The binder covers a target surface made of short helical stretches and a connecting loop, where proline, glycine and leucine residues lie beside glutamates and an arginine. The target is a phage integrase SAM-like domain-containing protein from Nocardiopsis, and the binder is an antibody Fv, with heavy (HC) and light (LC) chains each numbered sequentially. All structures and binding outcomes here are computed, not measured.

Target sequence: MGAWLQHWLDTRTRLRARTRVSYQEHIDRYLSPHLGGALMEELTPDLVQRAFDQISGHTTSRGRPVSAATVQRVRATLRAALNTAVRERLLFSNPANGLPLSCPWLRRVSLTRGYP

Starting design: VH: EVQLVESGGGVVQPGRSLRLSCAASEFTFSNFTMHWVRQAPGKGLEWVALIGLRGRTKYYADSVKGRFTISRDNSKNTLYLQMNSLRAEDTAVYYCARIPFLKPRSEDEMEVWGQGTTVTVSS VL: EIVMTQSPAFMSATPGDKVNISCKASQDVYFEVNWYQQKPGEAAIFIIQEASKLAPGISPRFSGSGYGTDFTLTINNIESEDAAYYFCLQRYGDAYTFGGGTKVEIK

A model of the two together, with the target as the first chain:
Amino acid sequence: MGAWLQHWLDTRTRLRARTRVSYQEHIDRYLSPHLGGALMEELTPDLVQRAFDQISGHTTSRGRPVSAATVQRVRATLRAALNTAVRERLLFSNPANGLPLSCPWLRRVSLTRGYP
Amino acid sequence: EVQLVESGGGVVQPGRSLRLSCAASEFTFSNFTMHWVRQAPGKGLEWVALIGLRGRTKYYADSVKGRFTISRDNSKNTLYLQMNSLRAEDTAVYYCARIPFLKPRSEDEMEVWGQGTTVTVSS
Amino acid sequence: EIVMTQSPAFMSATPGDKVNISCKASQDVYFEVNWYQQKPGEAAIFIIQEASKLAPGISPRFSGSGYGTDFTLTINNIESEDAAYYFCLQRYGDAYTFGGGTKVEIK
């Protein structure tokens, strides 16, 4: 995972400089420490959620608890990287997607979305 | 309780092949990356190989790459190590290990090793 | 492969001593280091996960610390039963690697 995350960021050629810096910080400070040693095939929604539970307990560089907004932005970075992995057929589905699958009746109402 | 039981060790001549098995019980085998670790007599521990949950991802120590093949059969809860072109330096006790990536929430998610099976490669 | 340089290779301690064992990684492994104890003639047992988390059933005399490349196993109030080999393992890289081990003798 750590190597994939860095490869993903390195191949993003049209990012604004601020966005690239933010993604690099998310990878280095949060994603690589908690997910970098995982295999791509180990990535399940449960593993990702447990990793984010640990990330939520992190402190910032200034020694303060990481904000919920920062955790949400880190999750969005992971989701973007894993969407690329799905497009490249390294994963079947994105385990960082936040859509609930526990409501089958909502799934019936949303049949036009074309996802499980 | 979680158990890993290795088998298939023995005495073989250099250049021959041997297949090790590890039977897993009392946990969902297909949810865990599995490992082989070895220890030569009087030496330290050496990591040998890993295999991911579905067997798609395999990594090997440089010392065994190209000669050993790790595999798994999730329907039989069994891990395998096919050892080809065996050398005297492959003589060791071989351990099967469950080394979870996730920080354990409970004892049933903890790291577990088998008791080992002995492989001796001598002329 | 990530190299784990473990030191010292040997040490002798007196009961009641505090003992430190060092492990240095050749690249950043964050906190992905485990520690193991192996008594003579026995299989290795798992004692510390993720640099600092004590395994269930392991004496609280054992503790671990470190992040990035420098890691330490600490044994407080060492007892005769602690005479063993101790190994670090990095589990961040694709290939995992053990340190060379530290033999701890009592007396």

At the start, HC CDR2 surrounds target Leu39 and Glu41, HC CDR3 reaches from target His34 to Arg50, and LC aromatic residues cover target Ser32, Pro33 and their neighbours. Each trial makes one swap in the parent sequence, the best design so far.

Trial 1. What happens on changing HC leucine 102 to glutamine?

Prediction: Computed affinity is about the same, and the parent sequence stays. Glutamine rests against target Leu47 and Arg50 as leucine does, although backbone hydrogen bonds from HC Arg56 to target Glu41 and HC Lys103 to target Arg50 are lost. This CDR3 position apparently need not be strictly hydrophobic.

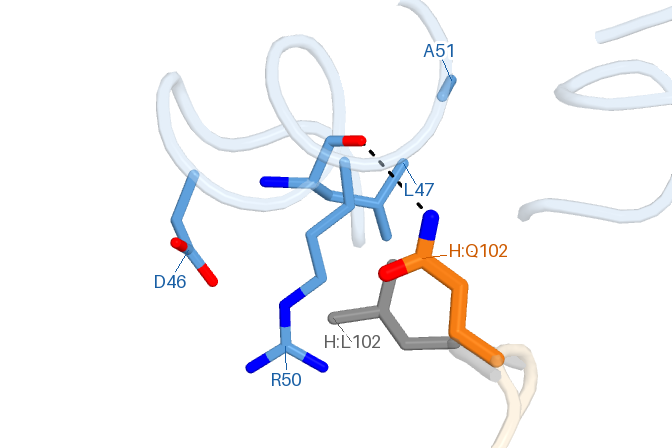
HC leucine 102 to glutamine near target Leu47 and Arg50, with the old side chain gray, the new one orange and target residues blue. The close-ups each come from a single predicted structure, whose polar contacts are dashed; only those that persist from model to model count as bonds in the text.

Trial 2. How does the complex respond to LC tyrosine 92 to histidine?

Prediction: The swap is predicted to destabilize the complex and is dropped. This CDR3 tyrosine lies against target Gly36 and Gly37, whose lack of side chains lets a ring approach the backbone. Smaller, more polar histidine may cover them less well, but the variant cannot be placed reliably, so its contacts are unknown.

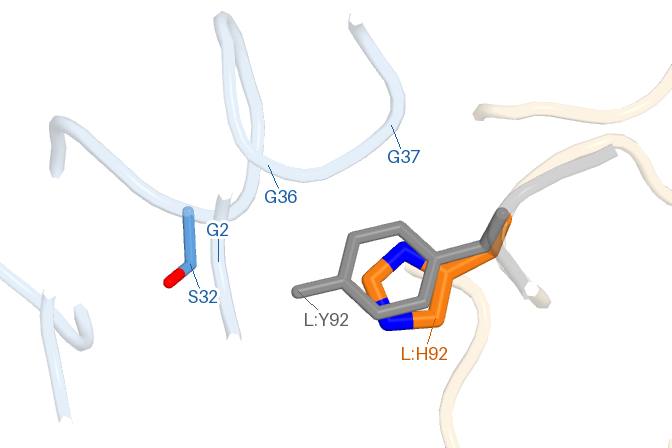
LC tyrosine 92 to histidine, with target Ser32, Gly36 and Gly37.

Trial 3. What follows from HC phenylalanine 101 to tryptophan?

Prediction: Modelled affinity falls sharply, so phenylalanine stays. Its ring sits among target His34, Leu35, Gly37 and Ala38. The larger indole may not fit there, though no dependable model of the new complex is available to check this.

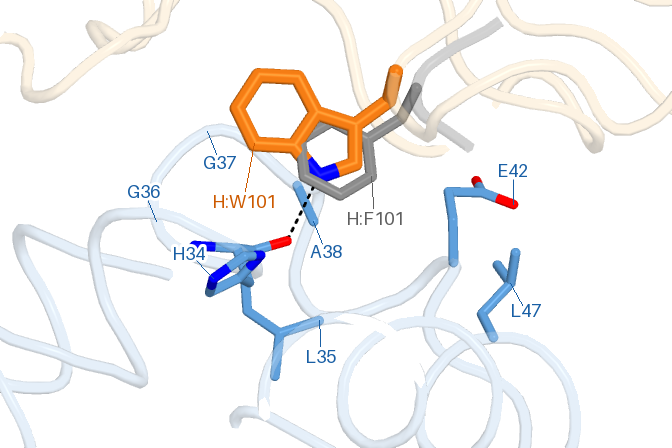
HC phenylalanine 101 to tryptophan, with target His34 through Ala38.

Trial 4. In CDR2, what is the effect of HC leucine 53 to proline?

Prediction: The variant is a far better predicted binder and becomes the parent sequence. Leucine touches target Glu42 and makes a backbone hydrogen bond to target Glu41. Proline gives up that bond but nestles against both glutamates, and HC Arg56 now also leans on Glu41. Because proline restricts the backbone, it may hold the loop in a shape that suits this site.

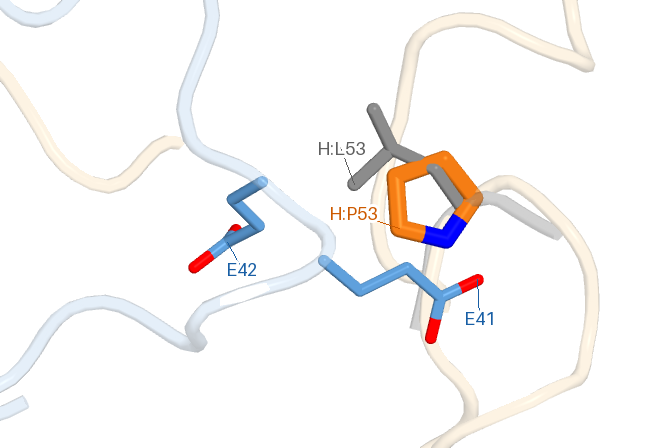
HC leucine 53 to proline beside target Glu41 and Glu42.

Trial 5. How does LC tyrosine 30 to glutamine fare?

Prediction: Computed affinity decreases greatly, and tyrosine is retained. Its ring covers target Ser32 and Pro33, whereas glutamine offers only a hydrogen bond to Ser32. The wider interface shifts too: the HC gains contacts with target Leu39, Glu41 and Glu42, but HC Phe101 leaves target His34 and Leu35, and HC Lys103 loses its bond to target Arg50. The ring may help seat the whole antibody.

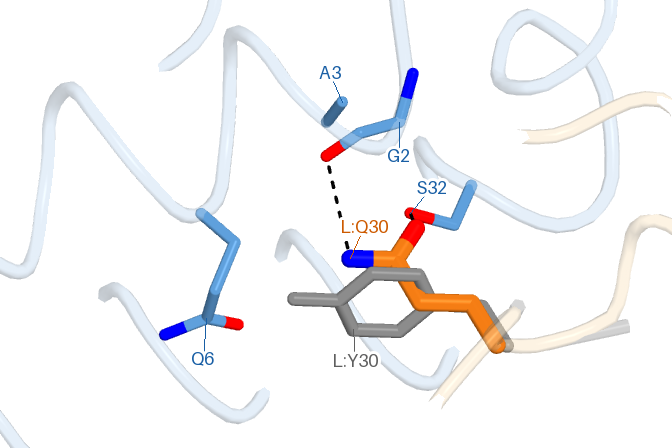
LC tyrosine 30 to glutamine near target Gln6 and Ser32, with the old binder overlaid on the new pose.

Trial 6. What comes of changing HC glycine 52 to serine?

Prediction: The swap is predicted to destabilize the complex severely and is discarded. Glycine only grazes target Leu39 and Glu41. Serine contacts Glu41 and hydrogen bonds to it, but HC Gly55 and Thr57 lose their backbone bonds to that glutamate, and Thr57 parts from target Leu39. Even a small side chain seems to disturb how the loop cradles Glu41.

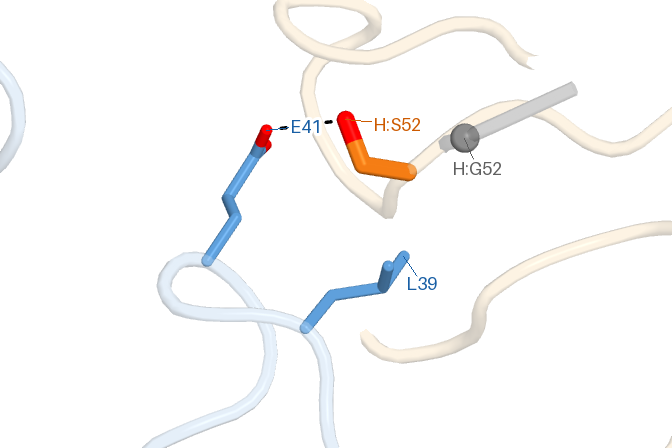
HC glycine 52 to serine beside target Leu39 and Glu41.

Trial 7. What does LC glutamate 32 to glutamine do?

Prediction: Modelled affinity rises, and the swap joins the parent sequence. Glutamate makes scant contact with target Pro33, while glutamine hydrogen bonds to its backbone. The likely reason is that an amide can donate a hydrogen to a carbonyl oxygen, which a charged carboxylate cannot.

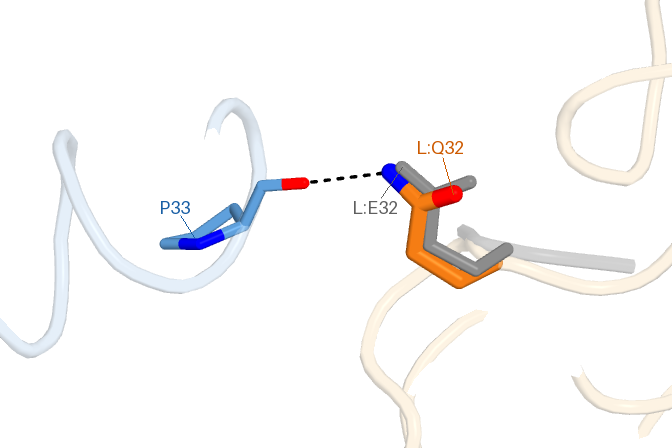
LC glutamate 32 to glutamine beside target Pro33.

Trial 8. What is the result of HC arginine 54 to lysine?

Prediction: Expected affinity holds steady, and arginine stays. Both residues bond to target Glu41 through their backbone and both are positive, so the swap leaves the local chemistry largely intact.

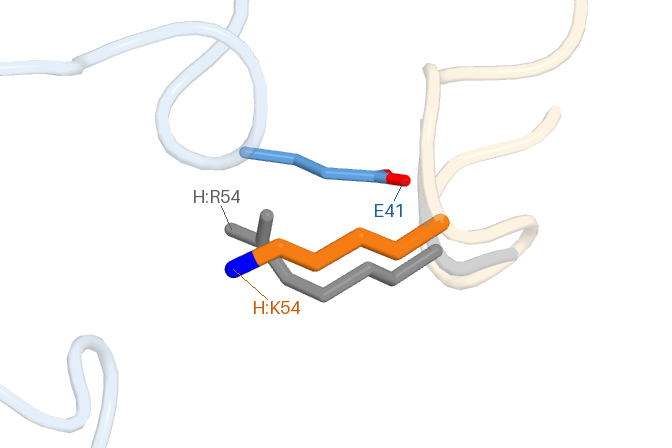
HC arginine 54 to lysine near target Glu41.

Trial 9. One residue along, what about HC glycine 55 to threonine?

Prediction: The variant is a comparable predicted binder and is not adopted. The backbone hydrogen bond to target Glu41 survives. Unlike HC position 52, this glycine site appears to have room for a side chain.

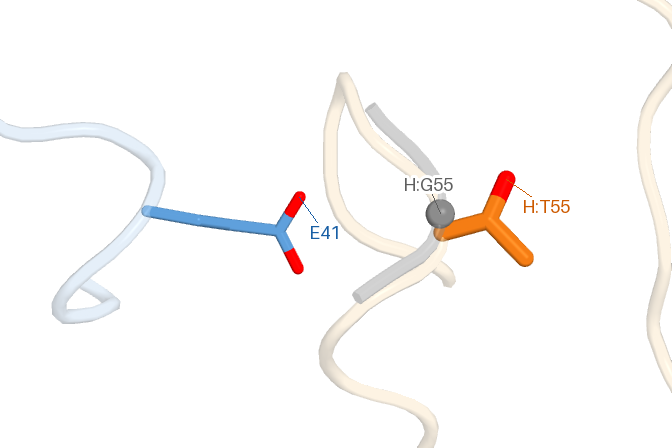
HC glycine 55 to threonine near target Glu41.

Trial 10. How does HC arginine 56 to serine compare?

Prediction: Computed affinity hardly moves, and the parent sequence stands. Serine keeps the backbone bond to target Glu41 and replaces arginine's packing against it with a side-chain hydrogen bond. The trade looks even, suggesting that a positive charge is dispensable here.

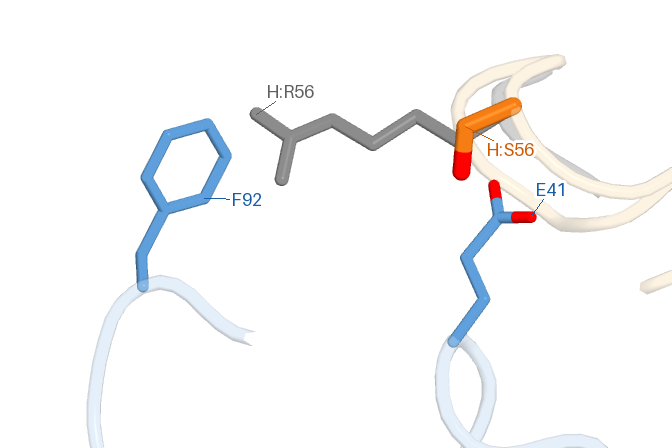
HC arginine 56 to serine, with target Glu41 and Phe92.

Trial 11. What happens with LC tyrosine 30 to isoleucine?

Prediction: This is a far poorer predicted binder, so tyrosine remains. Isoleucine touches target Pro33 but not Ser32. LC Gln32 also loses its bond to the Pro33 backbone, and HC Arg56 stops resting on target Glu41. Since neither polar glutamine nor hydrophobic isoleucine substitutes, tyrosine's broad ring and reach probably matter.

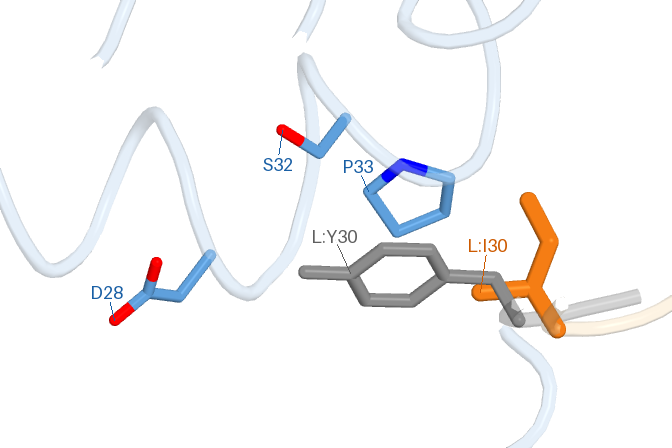
LC tyrosine 30 to isoleucine, with target Asp28, Ser32 and Pro33.

Trial 12. What is the effect of HC leucine 50 to isoleucine?

Prediction: The modelled complex is about as stable as before, and leucine is kept. Either isomer gives target Leu39 a hydrophobic partner. LC Tyr92 loses contact with target Gly37 at no evident cost.

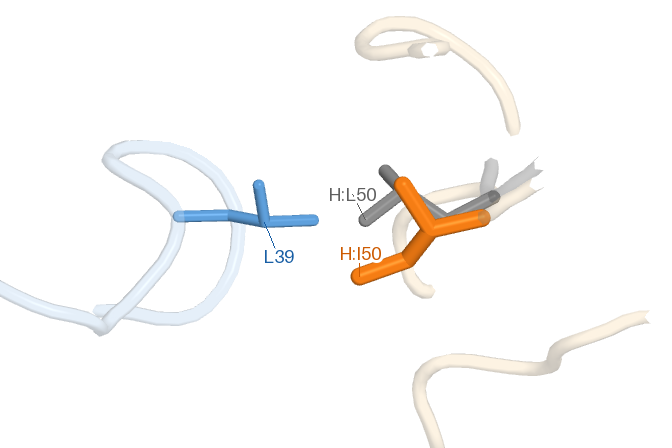
HC leucine 50 to isoleucine beside target Leu39.

Trial 13. In CDR3, what follows from HC lysine 103 to proline?

Prediction: The swap is predicted to stabilize the complex and is carried forward. Proline preserves the backbone hydrogen bond to target Arg50, and LC Glu50 gains a hydrogen bond to target Gln54. A stiffer loop, the removal of a positive charge near Arg50 and the new bond could each contribute, and this trial cannot separate them.

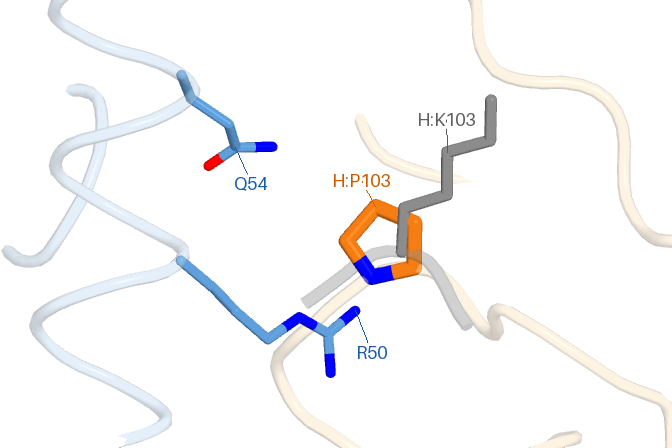
HC lysine 103 to proline, with target Arg50 and Gln54.

Trial 14. How does LC glutamine 32 to methionine turn out?

Prediction: Expected affinity is essentially unchanged, and glutamine stays. Methionine loses the hydrogen bond to target Pro33 and merely brushes that residue. This weakens the explanation offered for trial 7: with both neutral residues serving similarly, shedding glutamate's charge may matter more than making the bond.

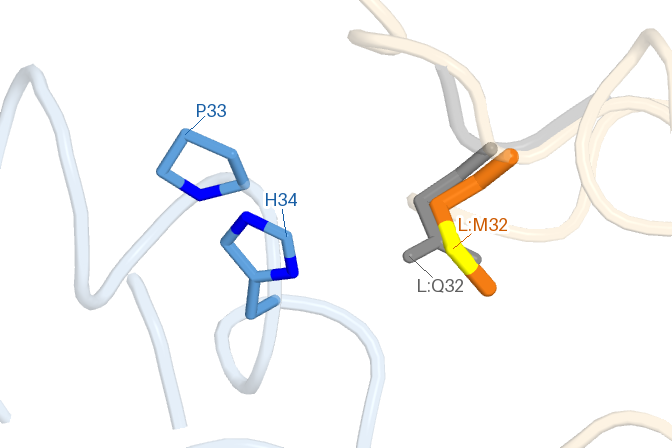
LC glutamine 32 to methionine, with target Pro33 and His34.

Trial 15. What does HC arginine 105 to glutamine do?

Prediction: Computed affinity stays level, so the parent sequence is retained. Arginine lies against target Arg50, bringing like charges together, and glutamine keeps the contact without the charge. The contacts do not explain why removing the repulsion brings no gain.

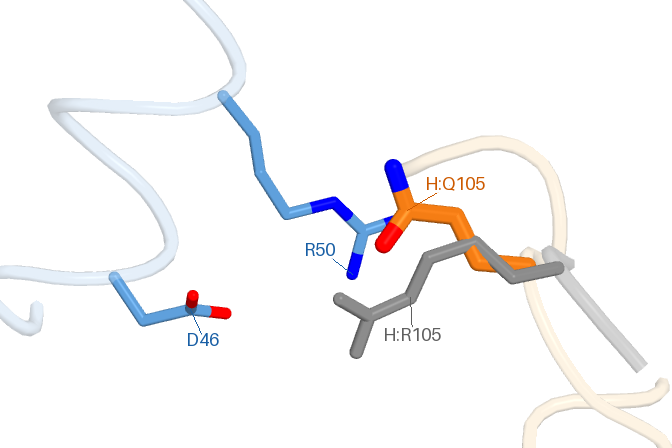
HC arginine 105 to glutamine, with target Asp46 and Arg50.

Trial 16. What comes of HC arginine 54 to histidine?

Prediction: The variant is a similar predicted binder and is not taken up. Histidine retains the backbone bond to target Glu41 and adds packing against it. As with lysine, the backbone seems to do the work at this position.

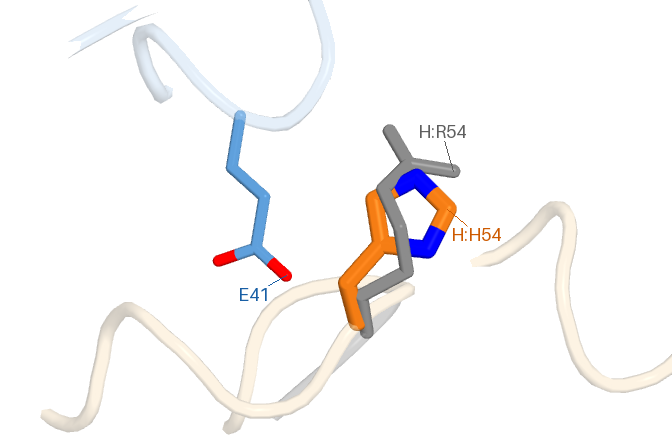
HC arginine 54 to histidine near target Glu41.

The best design overall comes from trial 13 and combines HC leucine 53 to proline, LC glutamate 32 to glutamine and HC lysine 103 to proline. It is a far better predicted binder than the start, and its interface is modelled with confidence.

Final design: VH: EVQLVESGGGVVQPGRSLRLSCAASEFTFSNFTMHWVRQAPGKGLEWVALIGPRGRTKYYADSVKGRFTISRDNSKNTLYLQMNSLRAEDTAVYYCARIPFLPPRSEDEMEVWGQGTTVTVSS VL: EIVMTQSPAFMSATPGDKVNISCKASQDVYFQVNWYQQKPGEAAIFIIQEASKLAPGISPRFSGSGYGTDFTLTINNIESEDAAYYFCLQRYGDAYTFGGGTKVEIK

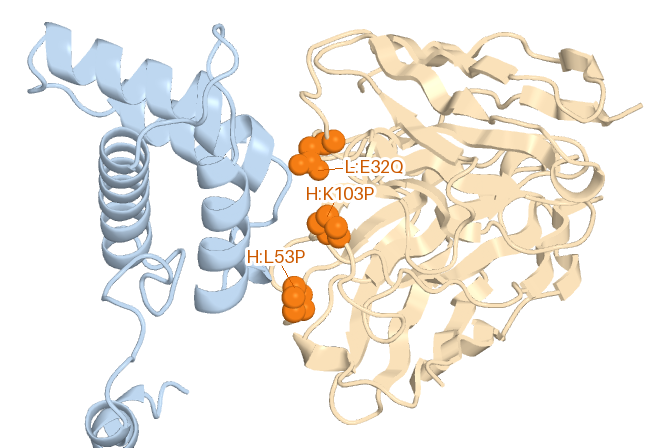
The whole final complex, with the target pale blue, the binder pale orange and side chains that differ from the start as orange spheres.

Against this target, the predictions favor aromatic cover for the stretch from Ser32 to Ala38, supplied by LC Tyr30, LC Tyr92 and HC Phe101, alongside the untested LC Phe31. Next to target Pro33, they prefer a neutral residue at LC position 32, whether glutamine or methionine.

Around target Glu41, they favor an HC CDR2 loop that offers backbone hydrogen bonds, with glycine at 52 and proline at 53. HC positions 54 to 56 tolerate the swaps tried, and leucine or isoleucine at HC position 50 suits target Leu39. Near target Arg50, proline is preferred at HC position 103, while HC positions 102 and 105 each accept glutamine.

The predictions argue against removing the ring at LC position 30, placing histidine at LC position 92 or glutamate at LC position 32, enlarging HC Phe101, and crowding HC Gly52. On this surface, a new hydrogen bond appears to be a poor trade when it disrupts ring packing or the backbone's hold on target Glu41.